# A minibinder against a Bacillus group-specific protein

The covered surface of the target, a group-specific protein from Bacillus or possibly one domain of it, has a mixed character. Aspartates and a glutamate form an acidic patch, aliphatic and aromatic side chains offer nonpolar surface, and exposed backbone provides hydrogen-bond partners. A 72-residue minibinder meets these features with its second helix, its third helix and the loop between them.

Target sequence: MKAFRITDGSDMSIIVGKDEKEVKDWHSNNIGINIDEEGLEFKEISMGSAFFWNGKHGYSYTSVSERIKEYNEFPCIVGSNFE

Starting binder sequence: HRRKSFDEVIVEVDKSKLSPEMKEALKNAVKVFNDLIRKGMATYKSIKKQLLKLAERRNDPDAKAFIERVLQ

The predicted pose of the binder on its target:
């Protein structure tokens, strides 16, 4: 599994999936915005990267690799600034 | 002014005169963002913002007007 950070300069999300192609295809089909056509920034990040996350159990500081243990379907959004 | 549930929003999308492609995109996005709300990762307000962004990026002013009307 690989983690990717997607941003347009103001909105940001972190998506986990198998590879770049799967995540970009998923984003087009499920978010409705094509990363390449819209020129969004797209960068692989380490699965060991840690962030403060809002989640079901509140605000916490955990790694991507730890956070994905709560997910059973991929690709998925593991973090964002969507409030 | 009662906020519509996401099931009600899906019904409104299906009843709309938006293109089939826009209807599918909105329904898929609503489902994803609703899951984020269940996980404590988003709010109703943030979903509206993301759907408006979808409509703007697709240059669809009818979809933008629909979103403004349906999601208050």

All structures and effects on binding described here are computed, not measured. Each step makes a change to the working design, the best so far, and is judged against it.

## Helix 3 and the acidic patch

The first step, K53L, replaces a binder lysine that forms salt bridges with the target's Asp8 and Asp11. The modelled interface deteriorates sharply, and the change is dropped. No reliable binding geometry emerges, plausibly because leucine leaves the carboxylates without a positive partner.

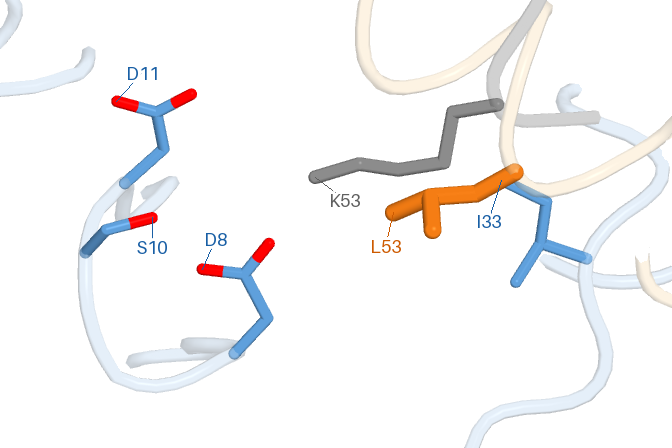
K53L beside target Asp8, Ser10, Asp11 and Ile33, with the old side chain in gray, the new one in orange and the target's residues in blue. In every panel, a dashed line is a polar contact in that particular model; only those that persist from model to model count as bonds in the text.

A turn further along, R57E reverses the charge of an arginine that pairs with target Asp8 and Glu38 and lies against Ile33. This variant scores far below the working design. Its placement is uncertain, but repulsion between the glutamate and the acidic patch is a likely cause.

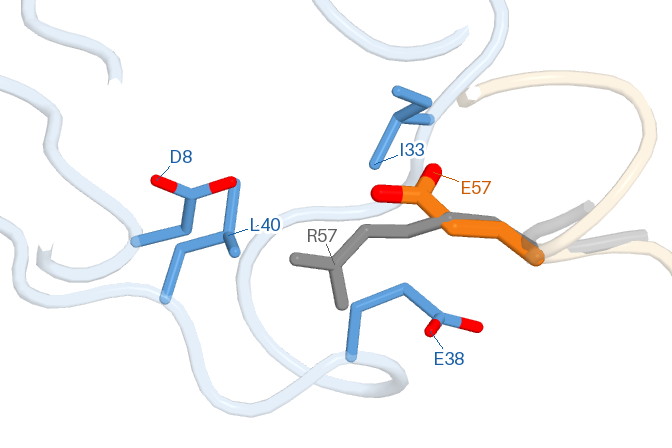
R57E, superimposed on the earlier design's pose, with target Asp8, Ile33, Glu38 and Leu40.

K53N puts a neutral amide in place of the lysine that bridges target Asp8 and Asp11. The predicted loss is large, and the calculation settles on no dependable arrangement. Since neither a nonpolar nor a polar substitute serves, lysine's charge and reach are probably what matter.

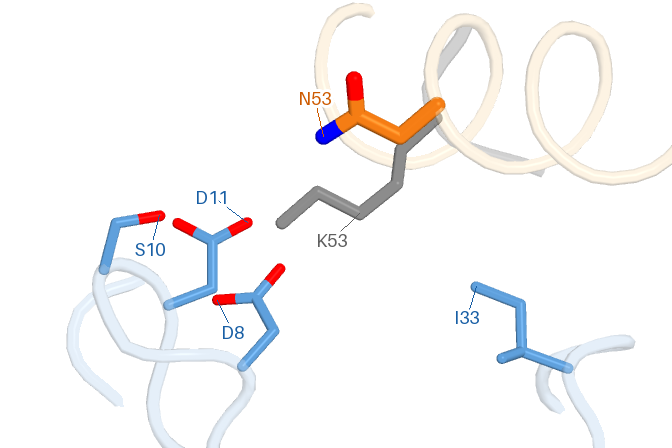
K53N, overlaid on the earlier design's pose, with target Asp8, Ser10, Asp11 and Ile33.

## The connecting loop and its flanking helices

In the binder's loop, M41G removes a side chain that rests on target Ile77, Val78 and Gly79. The predicted effect is neutral, and methionine stays. Glycine only grazes the target, while binder Lys39 gains contact with target Glu70. The contacts do not explain why the lost packing costs so little.

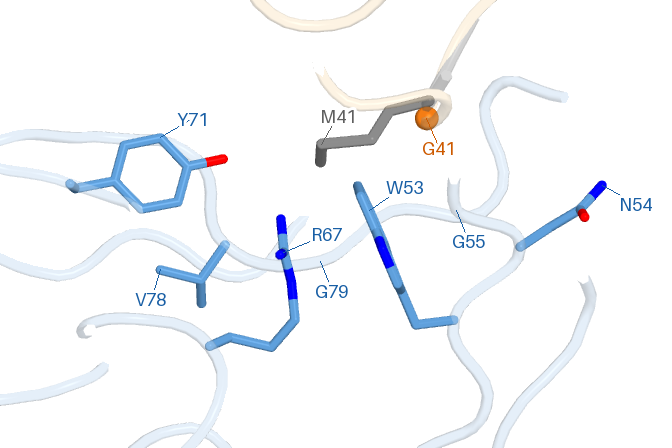
M41G among target Trp53, Asn54, Gly55, Arg67, Tyr71, Val78 and Gly79.

R58H alters a helix 3 arginine that hydrogen-bonds to the backbone of target Gly32. The variant scores level with the working design and is not adopted. Histidine bonds to the same backbone, which suggests that this contact does not require arginine.

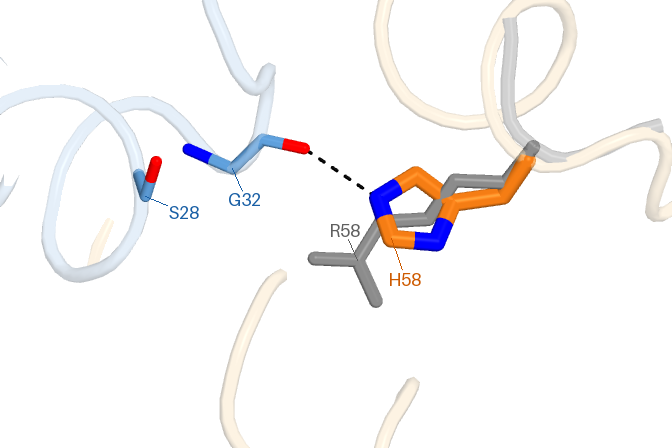
R58H near target Ser28 and Gly32.

Back in the loop, M41V substitutes a short, branched side chain for the methionine covering target Ile77 through Gly79. The calculation disfavors it and yields no trustworthy pose. Because glycine is tolerated, lost contact alone seems an insufficient reason, and branching next to the backbone may suit this loop poorly.

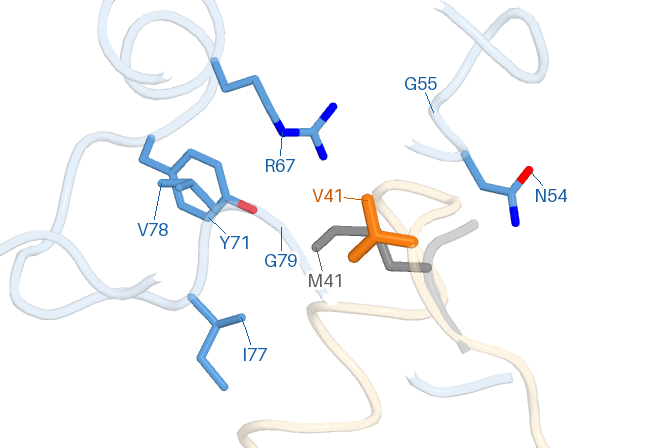
M41V with target residues including Ile77, Val78 and Gly79.

A42R enlarges the neighboring alanine, which just brushes target Phe82. The predicted effect is strongly negative. The binder cannot be placed with confidence, so the cause is conjectural, but a long, charged side chain may be hard to accommodate beside the aromatic ring.

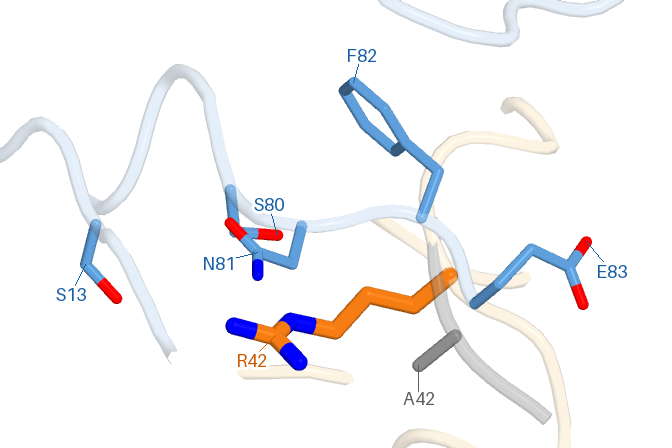
A42R with target Ser13, Ser80, Asn81, Phe82 and Glu83.

On helix 2, A29R replaces an alanine in marginal contact with target Asn30 and Ile31. The modelled interface deteriorates, so the starting sequence remains the working design. The arginine hydrogen-bonds to the backbone of target Ile31 and lies against Ile31 and Ile33, and binder Val32 and Thr43 also gain contacts. However, binder Phe33 loses its packing with target Ile31, as does binder Ser46 with target Phe82. Making room for arginine may cost more than its contacts return.

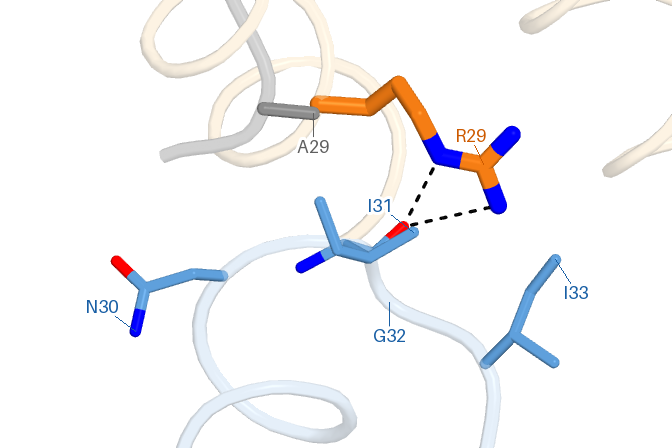
A29R beside target Asn30, Ile31, Gly32 and Ile33.

## Where helix 2 meets the loop

K39R exchanges one basic residue for another at a position that leans on target Tyr71 and shares a backbone hydrogen bond with target Lys56. The result is a predicted gain, and Arg39 enters the working design. It preserves those contacts and adds a hydrogen bond to the backbone of target Glu70, while binder Val32 picks up target Ile31. The guanidinium group's greater reach and additional donors probably account for the benefit.

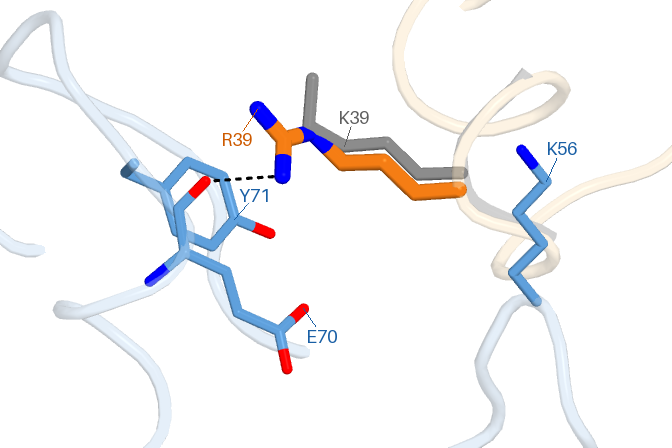
K39R with target Lys56, Glu70 and Tyr71.

M41S places a small hydroxyl side chain where methionine covers target Ile77, Val78 and Gly79. It scores below the working design. Serine hydrogen-bonds to target Arg67; elsewhere, binder Asn28 gains contact with target Asn30 and binder Lys53 loses contact with target Ile33. The polar bond apparently does not replace the packing, although glycine's earlier tolerance makes this an incomplete explanation.

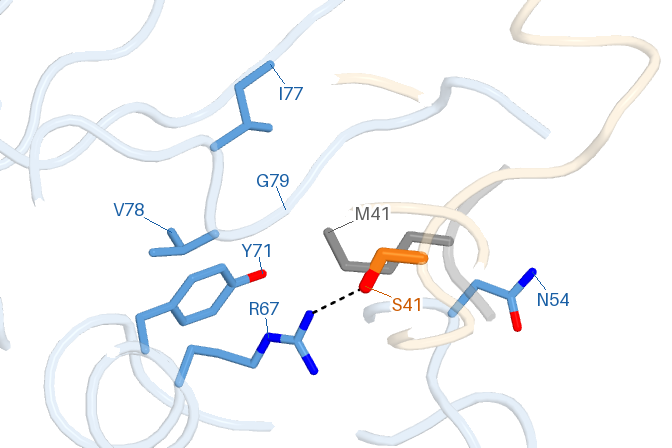
M41S among target Asn54, Arg67, Tyr71, Ile77, Val78 and Gly79.

R39Y swaps an aromatic ring for the arginine that engages target Lys56, Glu70 and Tyr71. It is strongly disfavored by the calculation. Tyrosine lies against Lys56 and Tyr71, but its position no longer hydrogen-bonds to the target backbone, and binder Lys53 parts from target Ile33. Packing alone appears inadequate here.

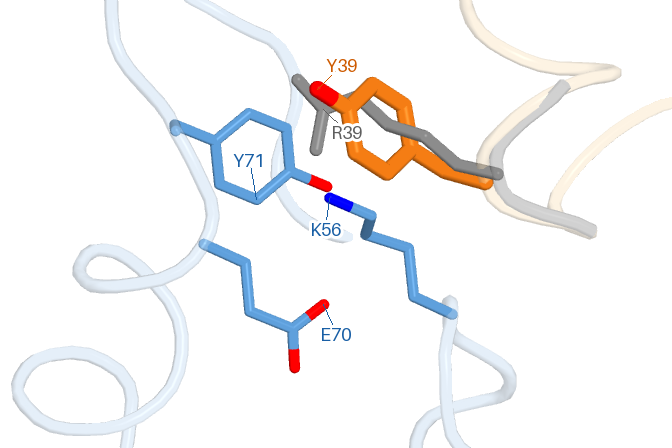
R39Y beside target Lys56, Glu70 and Tyr71.

A42I adds nonpolar bulk to the loop alanine, which now only skims target Glu83. The modelled interface improves, and Ile42 is carried forward. It settles against target Phe82, even as binder Phe33 and Leu36 lose touch with that residue. Set beside A42R, this suggests that the site accepts extra volume when it is compact and hydrophobic.

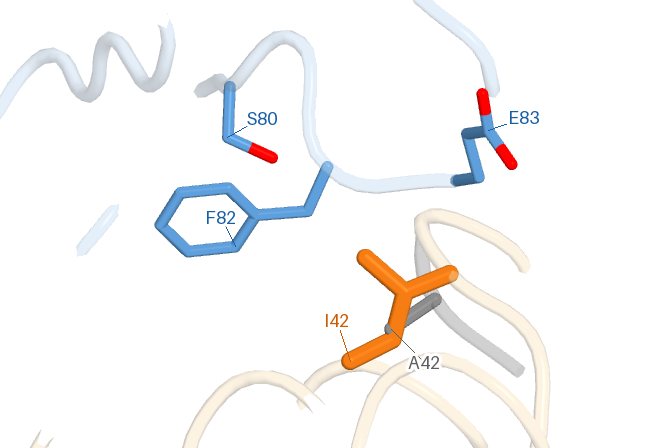
A42I with target Ser80, Phe82 and Glu83.

## Helical positions facing target Lys56 and the acidic patch

R38K shortens a helix 2 arginine that scarcely reaches target Lys56. The modelled interface is essentially unchanged, and Arg38 is retained. Lysine makes equally little contact, as might be expected at the edge of the site.

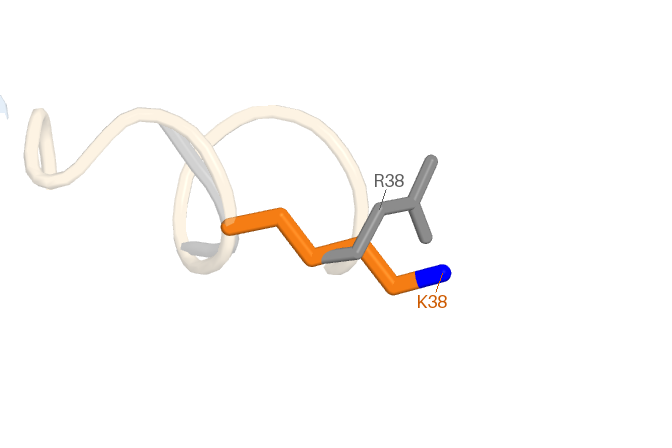
R38K, with no target residue near enough to be drawn.

On helix 3, R57K conserves the charge of the arginine that pairs with target Asp8 and Glu38 and touches Ile33. There is neither a predicted gain nor a loss, so the change is not kept. Lysine maintains the packing and the Glu38 salt bridge, and binder Phe33 regains target Phe82. The salt bridge to Asp8 disappears and seems dispensable at this position.

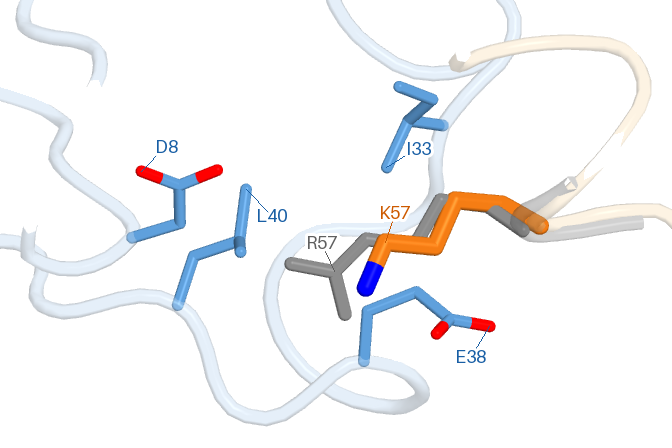
R57K with target Asp8, Ile33, Glu38 and Leu40.

R38Y introduces a ring where arginine has only glancing contact with target Lys56. The variant scores about the same as the working design, which stands. Tyrosine does rest against Lys56, and binder Phe33 again meets target Phe82, but these contacts appear to contribute little.

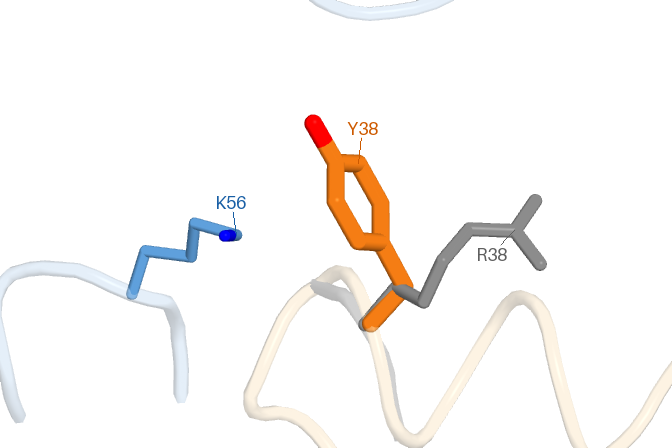
R38Y next to target Lys56.

R57Y puts a neutral aromatic residue in place of the arginine salt-bridged to target Asp8 and Glu38. The calculation favors it, and Tyr57 joins the working design. The tyrosine hydrogen-bonds to Asp8 and covers target Ile33, Glu38 and now Leu40. Binder Phe33 and Lys53 also gain packing against target Phe82 and Asp11, respectively. A ring tipped with a hydroxyl probably suits this partly nonpolar, partly acidic spot, where positive charge seems optional and negative charge harmful.

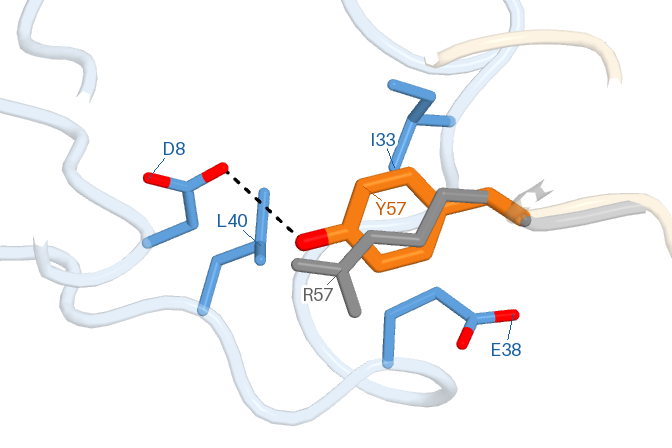
R57Y among target Asp8, Ile33, Glu38 and Leu40.

## Along the target's C-terminal segment

M41V recurs in the updated working design, where methionine still lies across target Ile77, Val78 and Gly79. A large predicted loss follows. Valine reaches only Gly79, binder Phe33 leaves target Phe82, and binder Thr43 loses its packing and backbone hydrogen bond with target Glu83. The spread of these losses suggests that valine disturbs the seating of the whole loop.

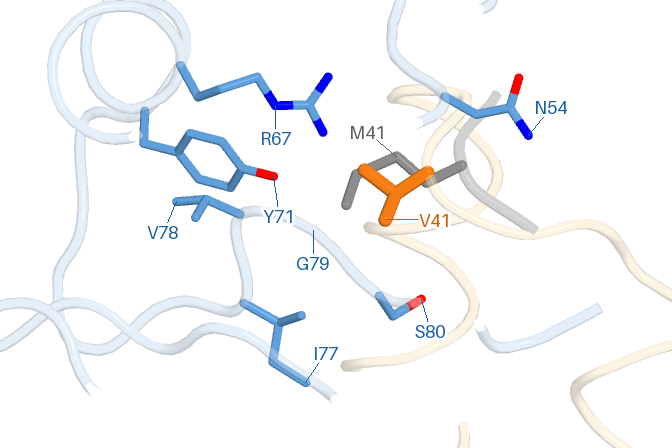
M41V with target Asn54, Arg67, Tyr71 and Ile77 through Ser80.

S46G removes the side chain of a helix 3 serine, which at this stage sits against target Glu83. The predicted effect is positive, and Gly46 is kept. Glycine hardly contacts Glu83, and binder Leu36 returns to target Phe82, while target Asp11 loses its salt bridge with binder Lys49 and its packing with binder Lys53. Glycine usually destabilizes helices, but here the freed space may let the surfaces fit better. The contacts alone do not establish the reason.

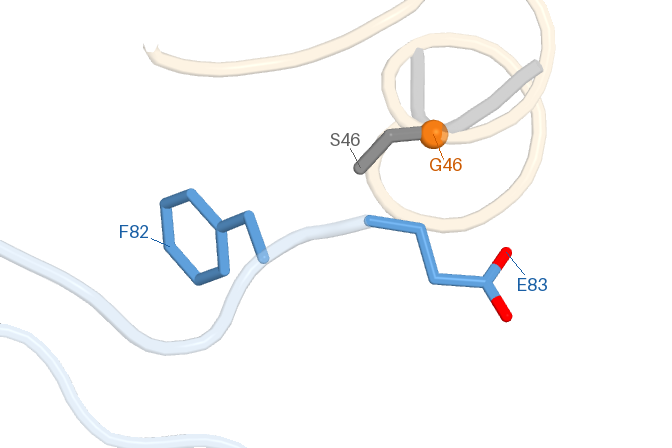
S46G beside target Phe82 and Glu83.

M41L substitutes a similarly sized hydrophobic residue for the methionine, which now touches target Trp53 as well as Ile77, Val78 and Gly79. The variant scores below the working design and is set aside. Leucine makes only faint contacts, perhaps because its forked end cannot follow the surface as methionine's flexible chain does.

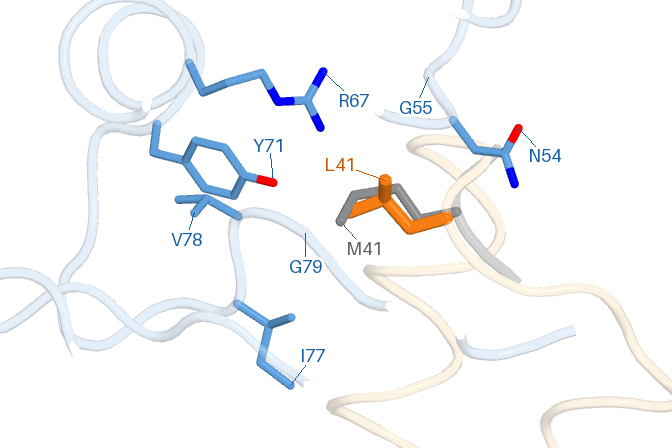
M41L among target Asn54, Gly55, Arg67, Tyr71 and Ile77 through Gly79.

## The interface as a whole

The best design overall is K39R+A42I+S46G+R57Y. It scores far above the starting binder, and its interface is predicted with confidence.

Final binder sequence: HRRKSFDEVIVEVDKSKLSPEMKEALKNAVKVFNDLIRRGMITYKGIKKQLLKLAEYRNDPDAKAFIERVLQ

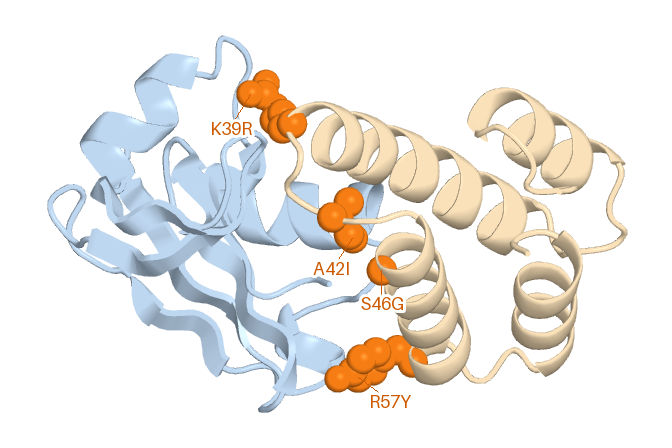
The whole final complex, with the target in pale blue, the binder in pale orange and the side chains that differ from the start as orange spheres.

At the acidic patch, the predictions favor lysine at binder position 53, paired with target Asp8 and Asp11, and tyrosine at 57, bonded to Asp8 while covering target Ile33 and Leu40. They argue strongly against leucine or asparagine at 53 and glutamate at 57.

On the nonpolar surface, they favor a flexible, unbranched methionine at binder position 41 and a compact hydrophobic isoleucine at 42, which joins binder Phe33, Leu36 and Gln50 around target Phe82. Nearby, glycine is preferred to serine at 46. Valine, leucine and serine at 41 and arginine at 42 all bring predicted losses, although glycine at 41 is neutral in the starting design.

Against the target's exposed backbone, the predictions favor arginine at binder position 39, where tyrosine forfeits the hydrogen bonding, and the small alanine over arginine at 29. Binder positions 38 and 58 tolerate the substitutes tried, with no predicted benefit.